The target is the anti-sigma F factor of Clostridium kluyveri.

Target sequence: MYDNSMKIEFISKSQNESFARVSVAAFVSQLDPTLDELTDVKTAVSEAVTNSIIHGYENKEGIVKIEASIKGRELILIVEDNGIGIENIDMAMQPLYTSKPELERSGMGFTVMETFMDSLQVESEKNKGTRLIMKKVFNSLS

Starting minibinder sequence: GKQIAFAVGIKEKNEEALKSPEFQEKVEETIEKLKKQKAHNGELKDIKLYVFGNKLTIILFYQN

A model of the two together, with the target as the first chain:
């Protein structure tokens, strides 16, 4: 059982990336994170939502769902879409991979998320969407 | 079928620590623990290791 949790969902418009980032940051603030810890989570949210908008839904509109849960000092962050899914997770998780070469940040998405969070689980099936599960333990002194 | 990847990182004091026998043993133990914890996801298709600075990332790939 989680100590606290929240869920948000929004349509896959790029301006909702900032909404998602601010919303998760506000929720995580109850753990009294350091600036670095908070920045890490905000960056991971941005990359995850961008993946759903750019790669999951491409030129189509869909729903992005985020669930954030806290147990003790651990955040569990789930980002889910019902988009086209990832054809090859192995390739998508390689450094510098991108389905759109002109979009530099796309090739850093999963690496960035894994770098700033403690763990990353990616679940995907073609035409059924993608679910990202990220975890981070907050090591602040209070 | 459904594809599943699990990525975890192991950070050390510095890049040189990643080359120690103690760290090599820690990596092997971590991989074995992850294999047991994730055995229910079907057949393990691949394991990849990436090093960035003082961090090693281990990724297990499954397809169900």
């Amino acid at each position: 059982m989680y100590d606290n949790s929240m869920k948000i969902e929004f349509i896959s418009k790029s301006q909702n990336e900032s909404f998602a980032r601010v919303s998760v940051a506000a929720f995580v603030s109850q753990l009294d994170p350091t600036l670095d810890e908070l920045t890490d989570v905000k960056t991971a949210v941005s990359e995850a939502v961008t993946n759903s908008i750019i790669h999951g839904y491409e030129n189509k509109e869909g729903i992005v769902k985020i669930e954030a849960s806290i147990k003790g000092r651990e955040l569990i962050l789930i980002v889910e879409d019902n988009g086209i899914g990832i054809e090859n997770i192995d390739m998508a998780m390689q450094p510098l991979y991108t389905s759109k070469p002109e979009l530099e940040r796309s090739g850093m998405g999963f690496t960035v998320m894994e770098t700033f969070m403690d763990s990353l689980q990616v679940e995907s099936e073609k035409n059924k969407g993608t679910r990202l599960i990220m975890k981070k333990v907050f090591n602040s002194l209070s | 079928g459904k594809q599943i990847a699990f990525a975890v990182g192991i950070k050390e004091k510095n890049e040189e620590a990643l080359k120690s026998p103690e760290f090599q043993e820690k990596v092997e133990e971590t991989i074995e623990k992850l294999k047991k914890q994730k055995a229910h996801n079907g057949e393990l298709k691949d394991i990849k290791l990436y090093v960035f600075g003082n961090k090693l990332t281990i990724i297990l790939f499954y397809q169900n």

All structures and binding effects described here are computed predictions; none has been measured.

## Variant 1

Is binding to the target preserved, improved, or reduced following Gln3→Phe + Lys48→Leu in the binder?

Prediction: Reduced, so the starting design remains the incumbent, the best so far. Gln3, on the binder's first strand, hydrogen-bonds to the backbone of target Ile86, Glu87 and Ile89. Phenylalanine covers that patch but cannot supply those bonds. On the second strand, Leu48 trades a salt bridge with target Asp90 for contact with Met93, and the binder shifts. The lost polar pairings probably outweigh the added nonpolar contact.

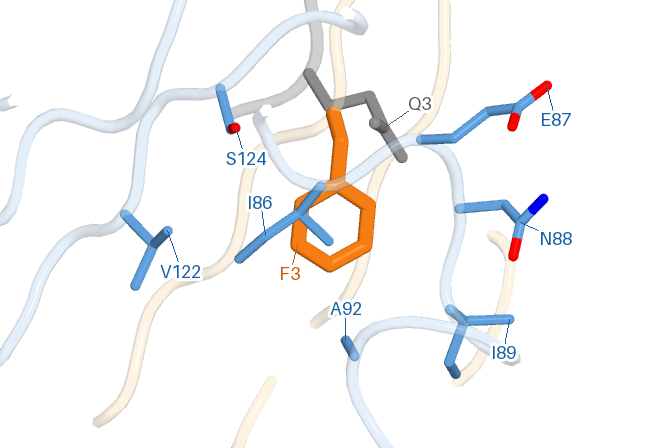
Gln3→Phe, with the old side chain gray, the new one orange, and target residues including Ile86, Glu87 and Ile89 blue. The close-ups each come from a single predicted structure, whose polar contacts are dashed; the text follows the consensus of the predictions, so the two can differ.

## Variant 2

How does Phe52→Lys + Gln63→Glu alter the way the binder recognises the target?

Prediction: Recognition is essentially unchanged, and the incumbent stays. Lysine gives up the second-strand ring's contact with target Pro95, while binder position 63 has no stable partner either way. Binder Lys55 and Thr57 lose interactions with target Glu114, but new hydrogen bonds to target Gln121 and Asp90 may compensate.

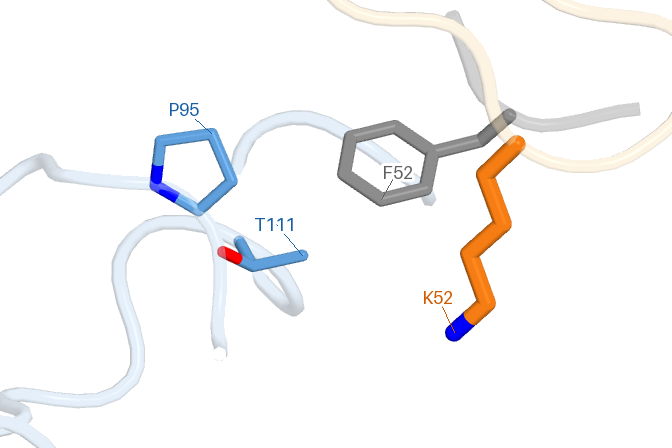
Phe52→Lys beside target Pro95 and Thr111.

## Variant 3

If Lys2→Tyr + Thr57→Arg went into the binder, would the complex be more or less stable?

Prediction: About equally stable, so neither change is kept. Binder Tyr2 replaces a salt bridge to target Glu123 with a hydrogen bond. On the third strand, the longer Arg57 forms salt bridges with target Glu104 and Glu114 and hydrogen-bonds to Thr111. Charged groups must shed water to pair, which may limit the benefit.

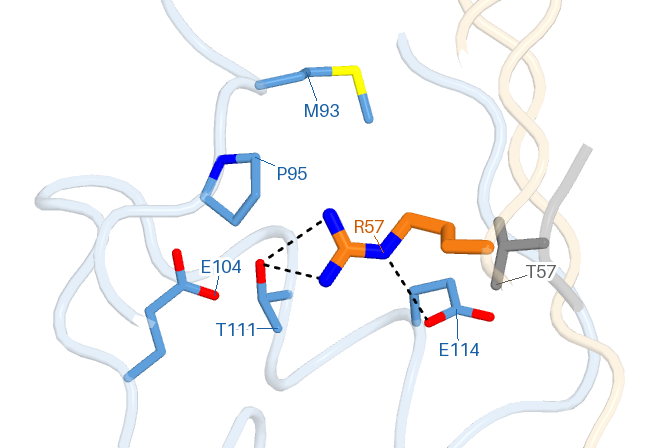
Thr57→Arg with target Glu104, Thr111 and Glu114.

## Variant 4

Is the Gly9→Lys + Phe52→Tyr variant likely to gain or lose affinity for the target?

Prediction: Likely to gain affinity, and it becomes the incumbent. Lys9, at the end of the binder's first strand, hydrogen-bonds to the backbone of target Glu114 and Thr115. Binder Tyr52, with its added hydroxyl, leaves target Pro95 and bonds to the backbone of Ser99. Either could contribute, though binder Lys55 loses its links to target Glu114.

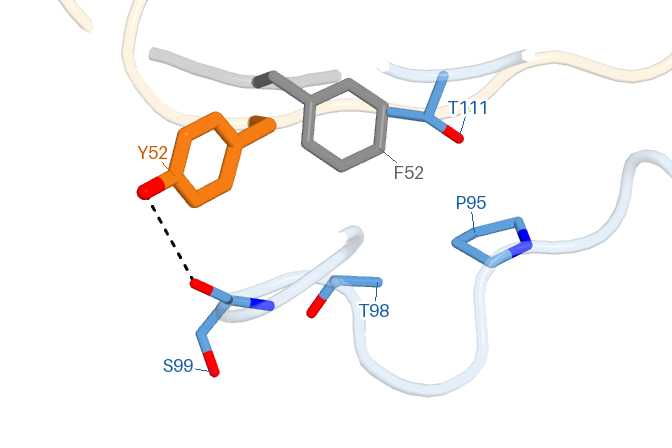
Phe52→Tyr near target Pro95, Thr98 and Ser99.

## Variant 5

Does Val8→Pro + Lys9→Gly + Ala39→Glu + His40→Glu preserve, improve, or reduce binding?

Prediction: Binding is reduced, and the incumbent stands. Binder Val8 rests against target Ser119, which proline only grazes. Binder Gly9 exchanges lysine's bonds for a backbone bond to target Asp118. Positions 39 and 40, on the binder's second helix, make no lasting contact before or after. Proline generally suits strands poorly and is a plausible cause, though it is not tested alone.

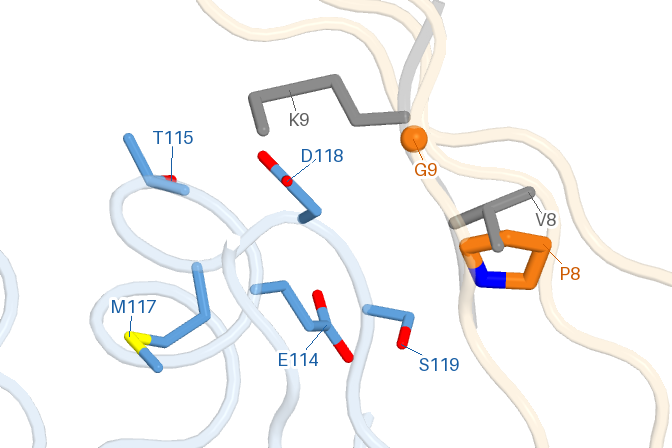
Val8→Pro and Lys9→Gly with target Glu114, Thr115, Asp118 and Ser119.

## Variant 6

What does Phe6→Tyr + Ala7→Leu + Lys9→Gly + Tyr50→Val do to recognition of the target?

Prediction: Recognition worsens, so the changes are dropped. Binder Leu7 reaches target Met93, Phe110 and Leu120, but binder Tyr6 loses target Ser119, and glycine gives up target Thr115. On the binder's second strand, the short Val50 no longer reaches target Pro95. Losing that ring-against-proline contact may be the main cost.

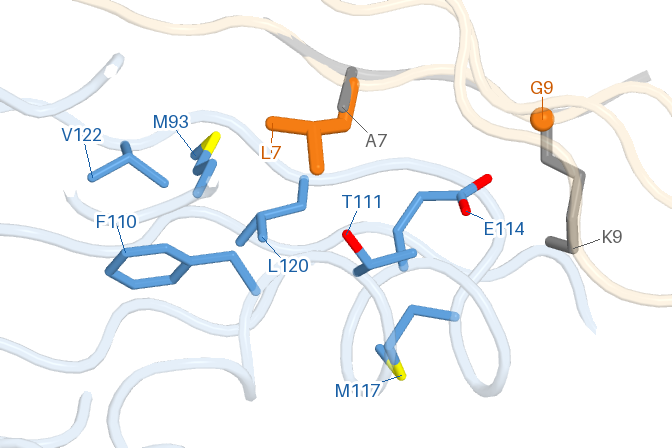
Ala7→Leu and Lys9→Gly among target Met93, Phe110, Glu114 and Leu120.

## Variant 7

Would Gly1→Ser + Val51→Ser make the complex more or less stable?

Prediction: About equally stable, leaving the incumbent in place. Before and after, the binder's first residue only brushes target Ser124 and Glu125, and its position 51 only brushes target Thr98. Neither new hydroxyl finds a partner on the target, which fits the neutral result.

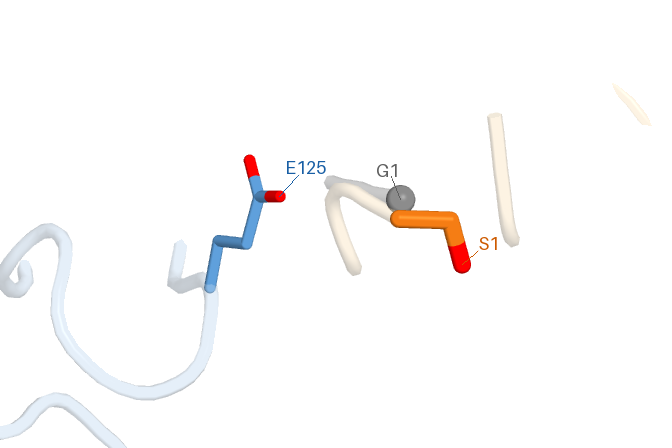
Gly1→Ser next to target Glu125.

## Variant 8

Is affinity likely to rise or fall with Lys9→Asn + Ile59→Asn?

Prediction: Likely neither, and the incumbent stays. Binder Asn9 still bonds to the target backbone, now at Glu114 and Met117. On the third strand, Asn59 largely gives up isoleucine's hydrophobic contact with target Met93. That contact may be dispensable, or offset as binder Tyr52 settles against target Pro95 and Thr111.

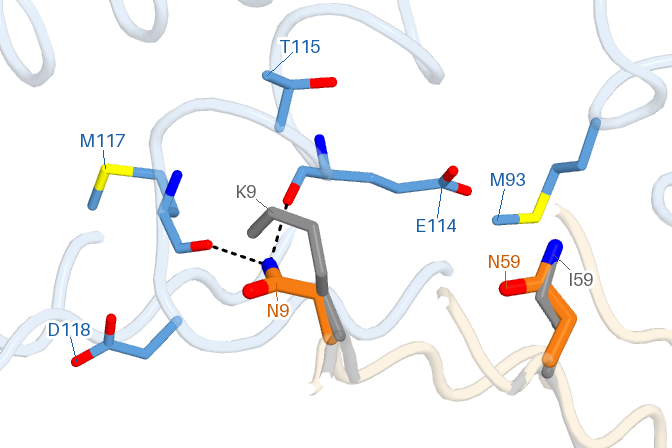
Lys9→Asn and Ile59→Asn with target Met93, Glu114 and Met117.

## Variant 9

Is binding preserved, improved, or reduced following Lys2→His + Ala5→Trp?

Prediction: Reduced, so neither change carries forward. Binder His2 loses the salt bridge with target Glu123. Binder Trp5 keeps its backbone bond to target Val122 and touches more hydrophobic residues, yet binder Lys9, Tyr50 and Tyr52 all lose packing. The bulky indole may hold the sheet away from the target, although the lost charge pair could also matter.

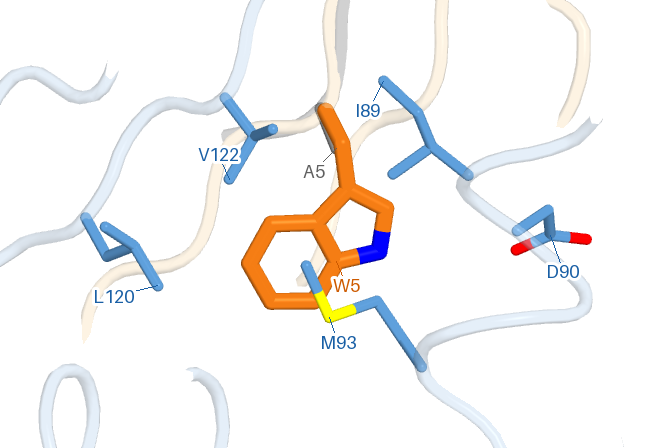
Ala5→Trp among target Ile89, Met93, Leu120 and Val122.

## Variant 10

How does Gly1→Tyr + Asn41→Ser affect recognition?

Prediction: Recognition worsens, and the incumbent is retained. Binder Tyr1 gains no firm contact, and neighbouring Lys2 loses its salt bridge to target Glu123. On the binder's second helix, Ser41 loses asparagine's faint contact with target Gln121. Either the rearranged terminus or the shorter helix side chain could be responsible.

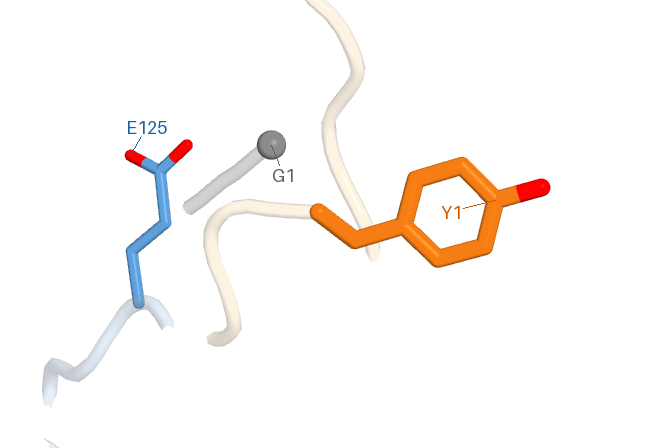
Gly1→Tyr beside target Glu125.

## Variant 11

With Lys9→Gly + Gln37→Glu + Lys38→His + Leu60→Phe in the binder, would the complex be more or less stable?

Prediction: About equally stable, so the incumbent holds. Glycine removes lysine's bonds to target Glu114 and Thr115, while His38, on the binder's second helix, gains a hydrogen bond to target Gln121. Binder positions 37 and 60 remain without stable partners. The effects may cancel, or each may be small.

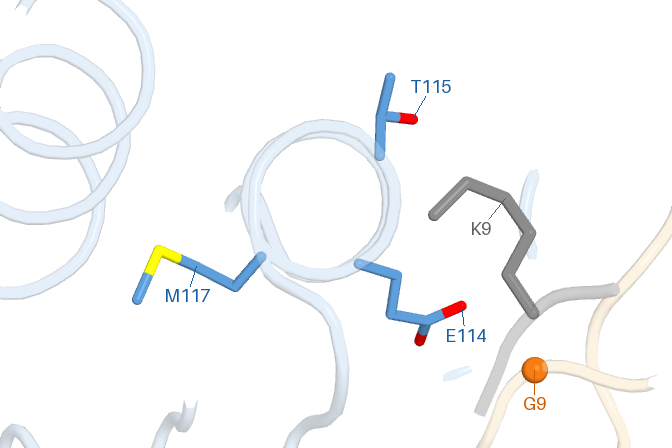
Lys9→Gly near target Glu114, Thr115 and Met117.

## Variant 12

Is the Ala7→Leu + Tyr52→Met variant likely to gain or lose affinity?

Prediction: Likely neither; affinity probably holds, as does the incumbent. Binder Leu7 adds hydrophobic contact with target Met93 and Leu120. However, binder Met52 loses target Ser99, and binder Lys48 loses its salt bridge to target Asp90. These losses may mask a modest gain from leucine.

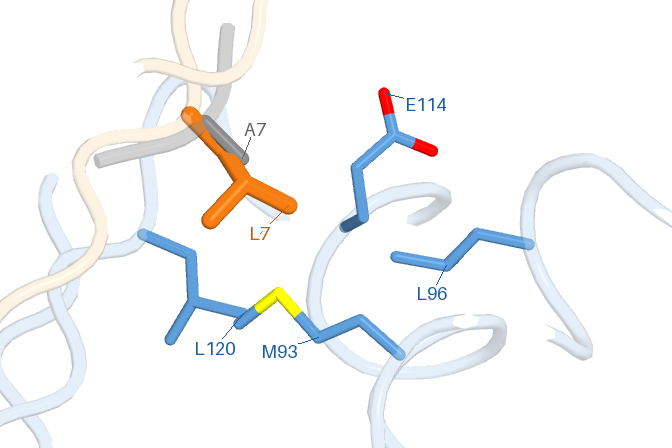
Ala7→Leu with target Met93, Glu114 and Leu120.

## Variant 13

After Gln3→Val + Ile4→Asn, is binding preserved, improved, or reduced?

Prediction: Greatly reduced, and the incumbent stays. The binder cannot be placed reliably on the target, so only the old contacts offer clues. Valine cannot reproduce glutamine's side-chain bonds to target Ile86, Glu87 and Ile89. Asparagine lacks the nonpolar surface that isoleucine lays against target Gln121 and Glu123. Together, the changes probably unseat the binder's first strand.

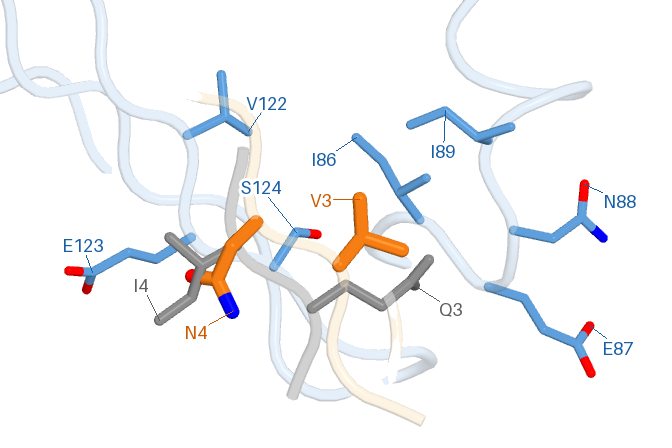
Gln3→Val and Ile4→Asn with target Ile86, Glu87, Ile89 and Glu123.

## Variant 14

How does Glu25→Lys + Asn41→Leu alter the way the binder recognises the target?

Prediction: Recognition improves, making this the incumbent. Both changes lie on the binder's second helix. Leu41 leans on target Gln121, which asparagine hardly reaches, while binder Ala5 and Phe61 pick up target Ile89 and Met93, respectively. Leucine plausibly suits the nonpolar stem of the glutamine. Binder Lys25 has no persistent contact, but its charge reversal could still contribute.

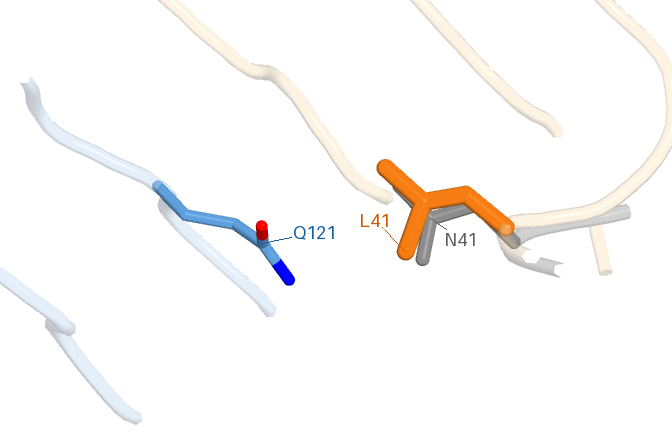
Asn41→Leu beside target Gln121.

## Variant 15

If Lys9→Gly + Tyr52→Ala went into the binder, would the complex gain or lose stability?

Prediction: It is about equally stable, and neither change is adopted. Tyr52 already lacks a stable target contact in this incumbent. Binder Gly9 bonds through its backbone to target Glu114, and binder Lys55 engages target Glu114 and Thr115. Both side chains introduced in variant 4 thus appear dispensable here.

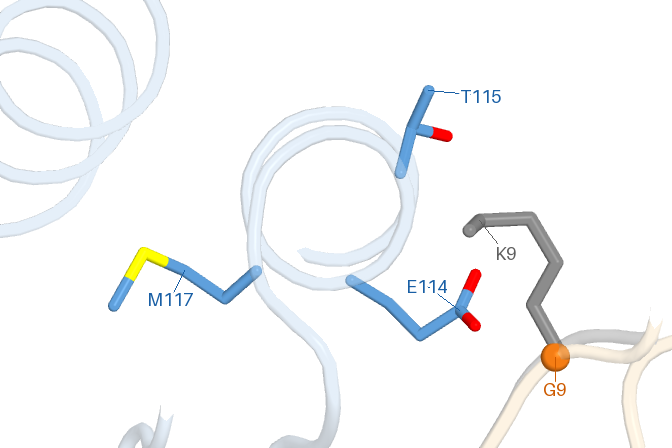
Lys9→Gly alongside target Glu114, Thr115 and Met117.

## Variant 16

Is the binder likely to gain or lose affinity with Phe6→Tyr + Asn64→Gln?

Prediction: Likely to gain affinity, and both changes enter the incumbent. On the first strand, Tyr6 lies against target Ser119 and Gln121 just as phenylalanine does, and the binder's last residue still has no stable partner. These contacts do not explain the gain, though new hydrogen bonds from binder Lys9 and Thr57 to target Glu114 may help.

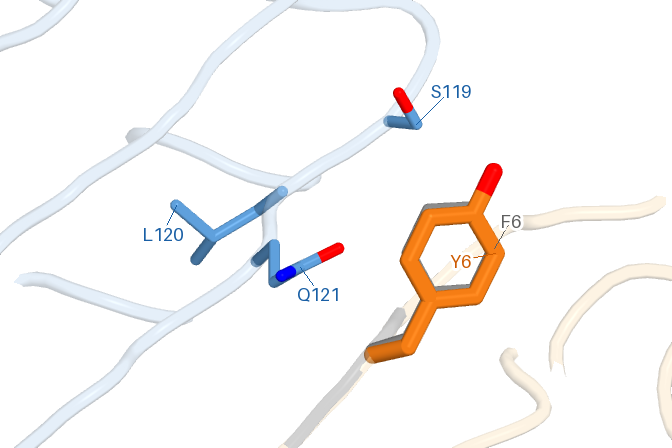
Phe6→Tyr with target Ser119, Leu120 and Gln121.

## Variant 17

Is binding preserved, improved, or reduced following Ala7→Leu + Lys9→Gly + Ser20→Thr + Val51→Pro?

Prediction: Slightly improved, enough to replace the incumbent. Binder Leu7 keeps its backbone bond to target Leu120 and nestles among Met93, Phe110, Glu114 and Leu120. Binder Gly9 gives up lysine's side-chain contacts but bonds to target Glu114, while binder Thr20 and Pro51 make no lasting contact. Leucine's hydrophobic fit is a plausible cause, but variants 6 and 12 suggest that any benefit depends on the accompanying changes.

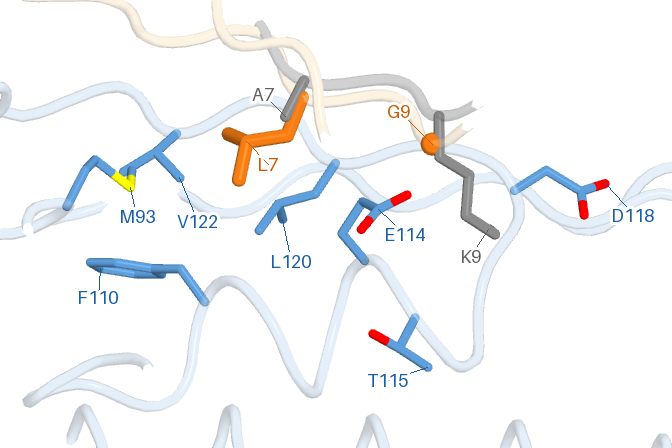
Ala7→Leu and Lys9→Gly with target Met93, Phe110, Glu114 and Leu120.

## Variant 18

How does recognition respond to Leu7→Tyr + Tyr50→Met?

Prediction: Recognition worsens, so the incumbent stands. Binder Tyr7 keeps leucine's partners and adds target Val122, while binder Met50 touches target Met93, Pro95 and Leu96. Binder Ile59 loses target Met93. Tyrosine may be too large or polar for the mostly hydrophobic site, or position 50 may need its ring. More contact need not mean a better fit.

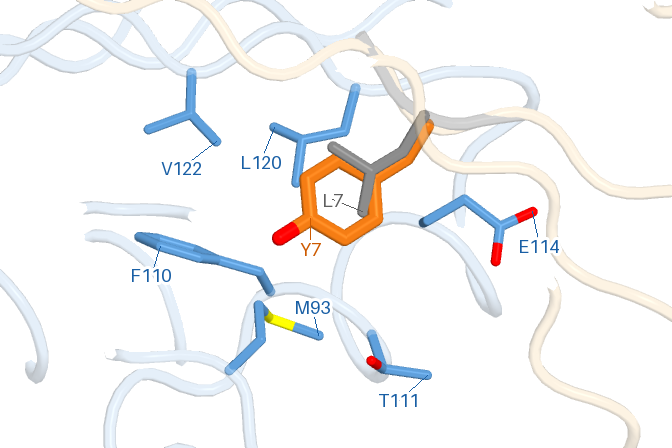
Leu7→Tyr among target Met93, Phe110, Leu120 and Val122.

## What the target wants

The best design is variant 17, predicted to bind far better than the start, with a confidently modelled interface. It carries Phe6→Tyr + Ala7→Leu + Ser20→Thr + Glu25→Lys + Asn41→Leu + Val51→Pro + Phe52→Tyr + Asn64→Gln, with position 9 back at glycine.

Final sequence: GKQIAYLVGIKEKNEEALKTPEFQKKVEETIEKLKKQKAHLGELKDIKLYPYGNKLTIILFYQQ

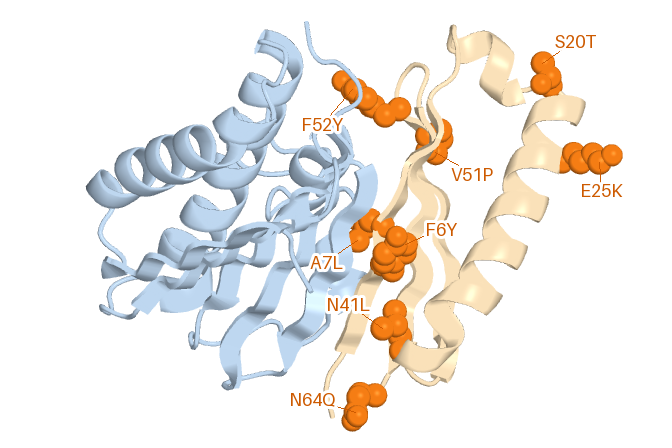
The final complex, with the target pale blue, the binder pale orange, and side chains that differ from the start as orange spheres.

The predictions favor a binder whose first strand pairs with the target's, joining the backbone at positions 3, 5 and 7 to target Ser124, Val122 and Leu120. Side-chain preferences are inferences, since every variant combines changes. Along that strand, they point to Gln3 for bonding to the target backbone around Glu87, Ile4 against target Gln121 and Glu123, a small Ala5, an aromatic Tyr6, and Leu7 beside target Met93 and Phe110.

Around the strand, the predictions favor binder Leu41 against target Gln121 and binder Tyr50 against target Pro95, with binder Ile59 and Phe61 covering target Met93. Binder Lys2, Lys48 and Lys55 complement target Glu123, Asp90 and Glu114, though none of these salt bridges appears essential alone. Binder positions 9 and 52 tolerate several side chains. The computed outcomes argue against replacing the binder's Gln3, Ile4 or Tyr50, putting large aromatics at positions 5 or 7, or placing proline at position 8.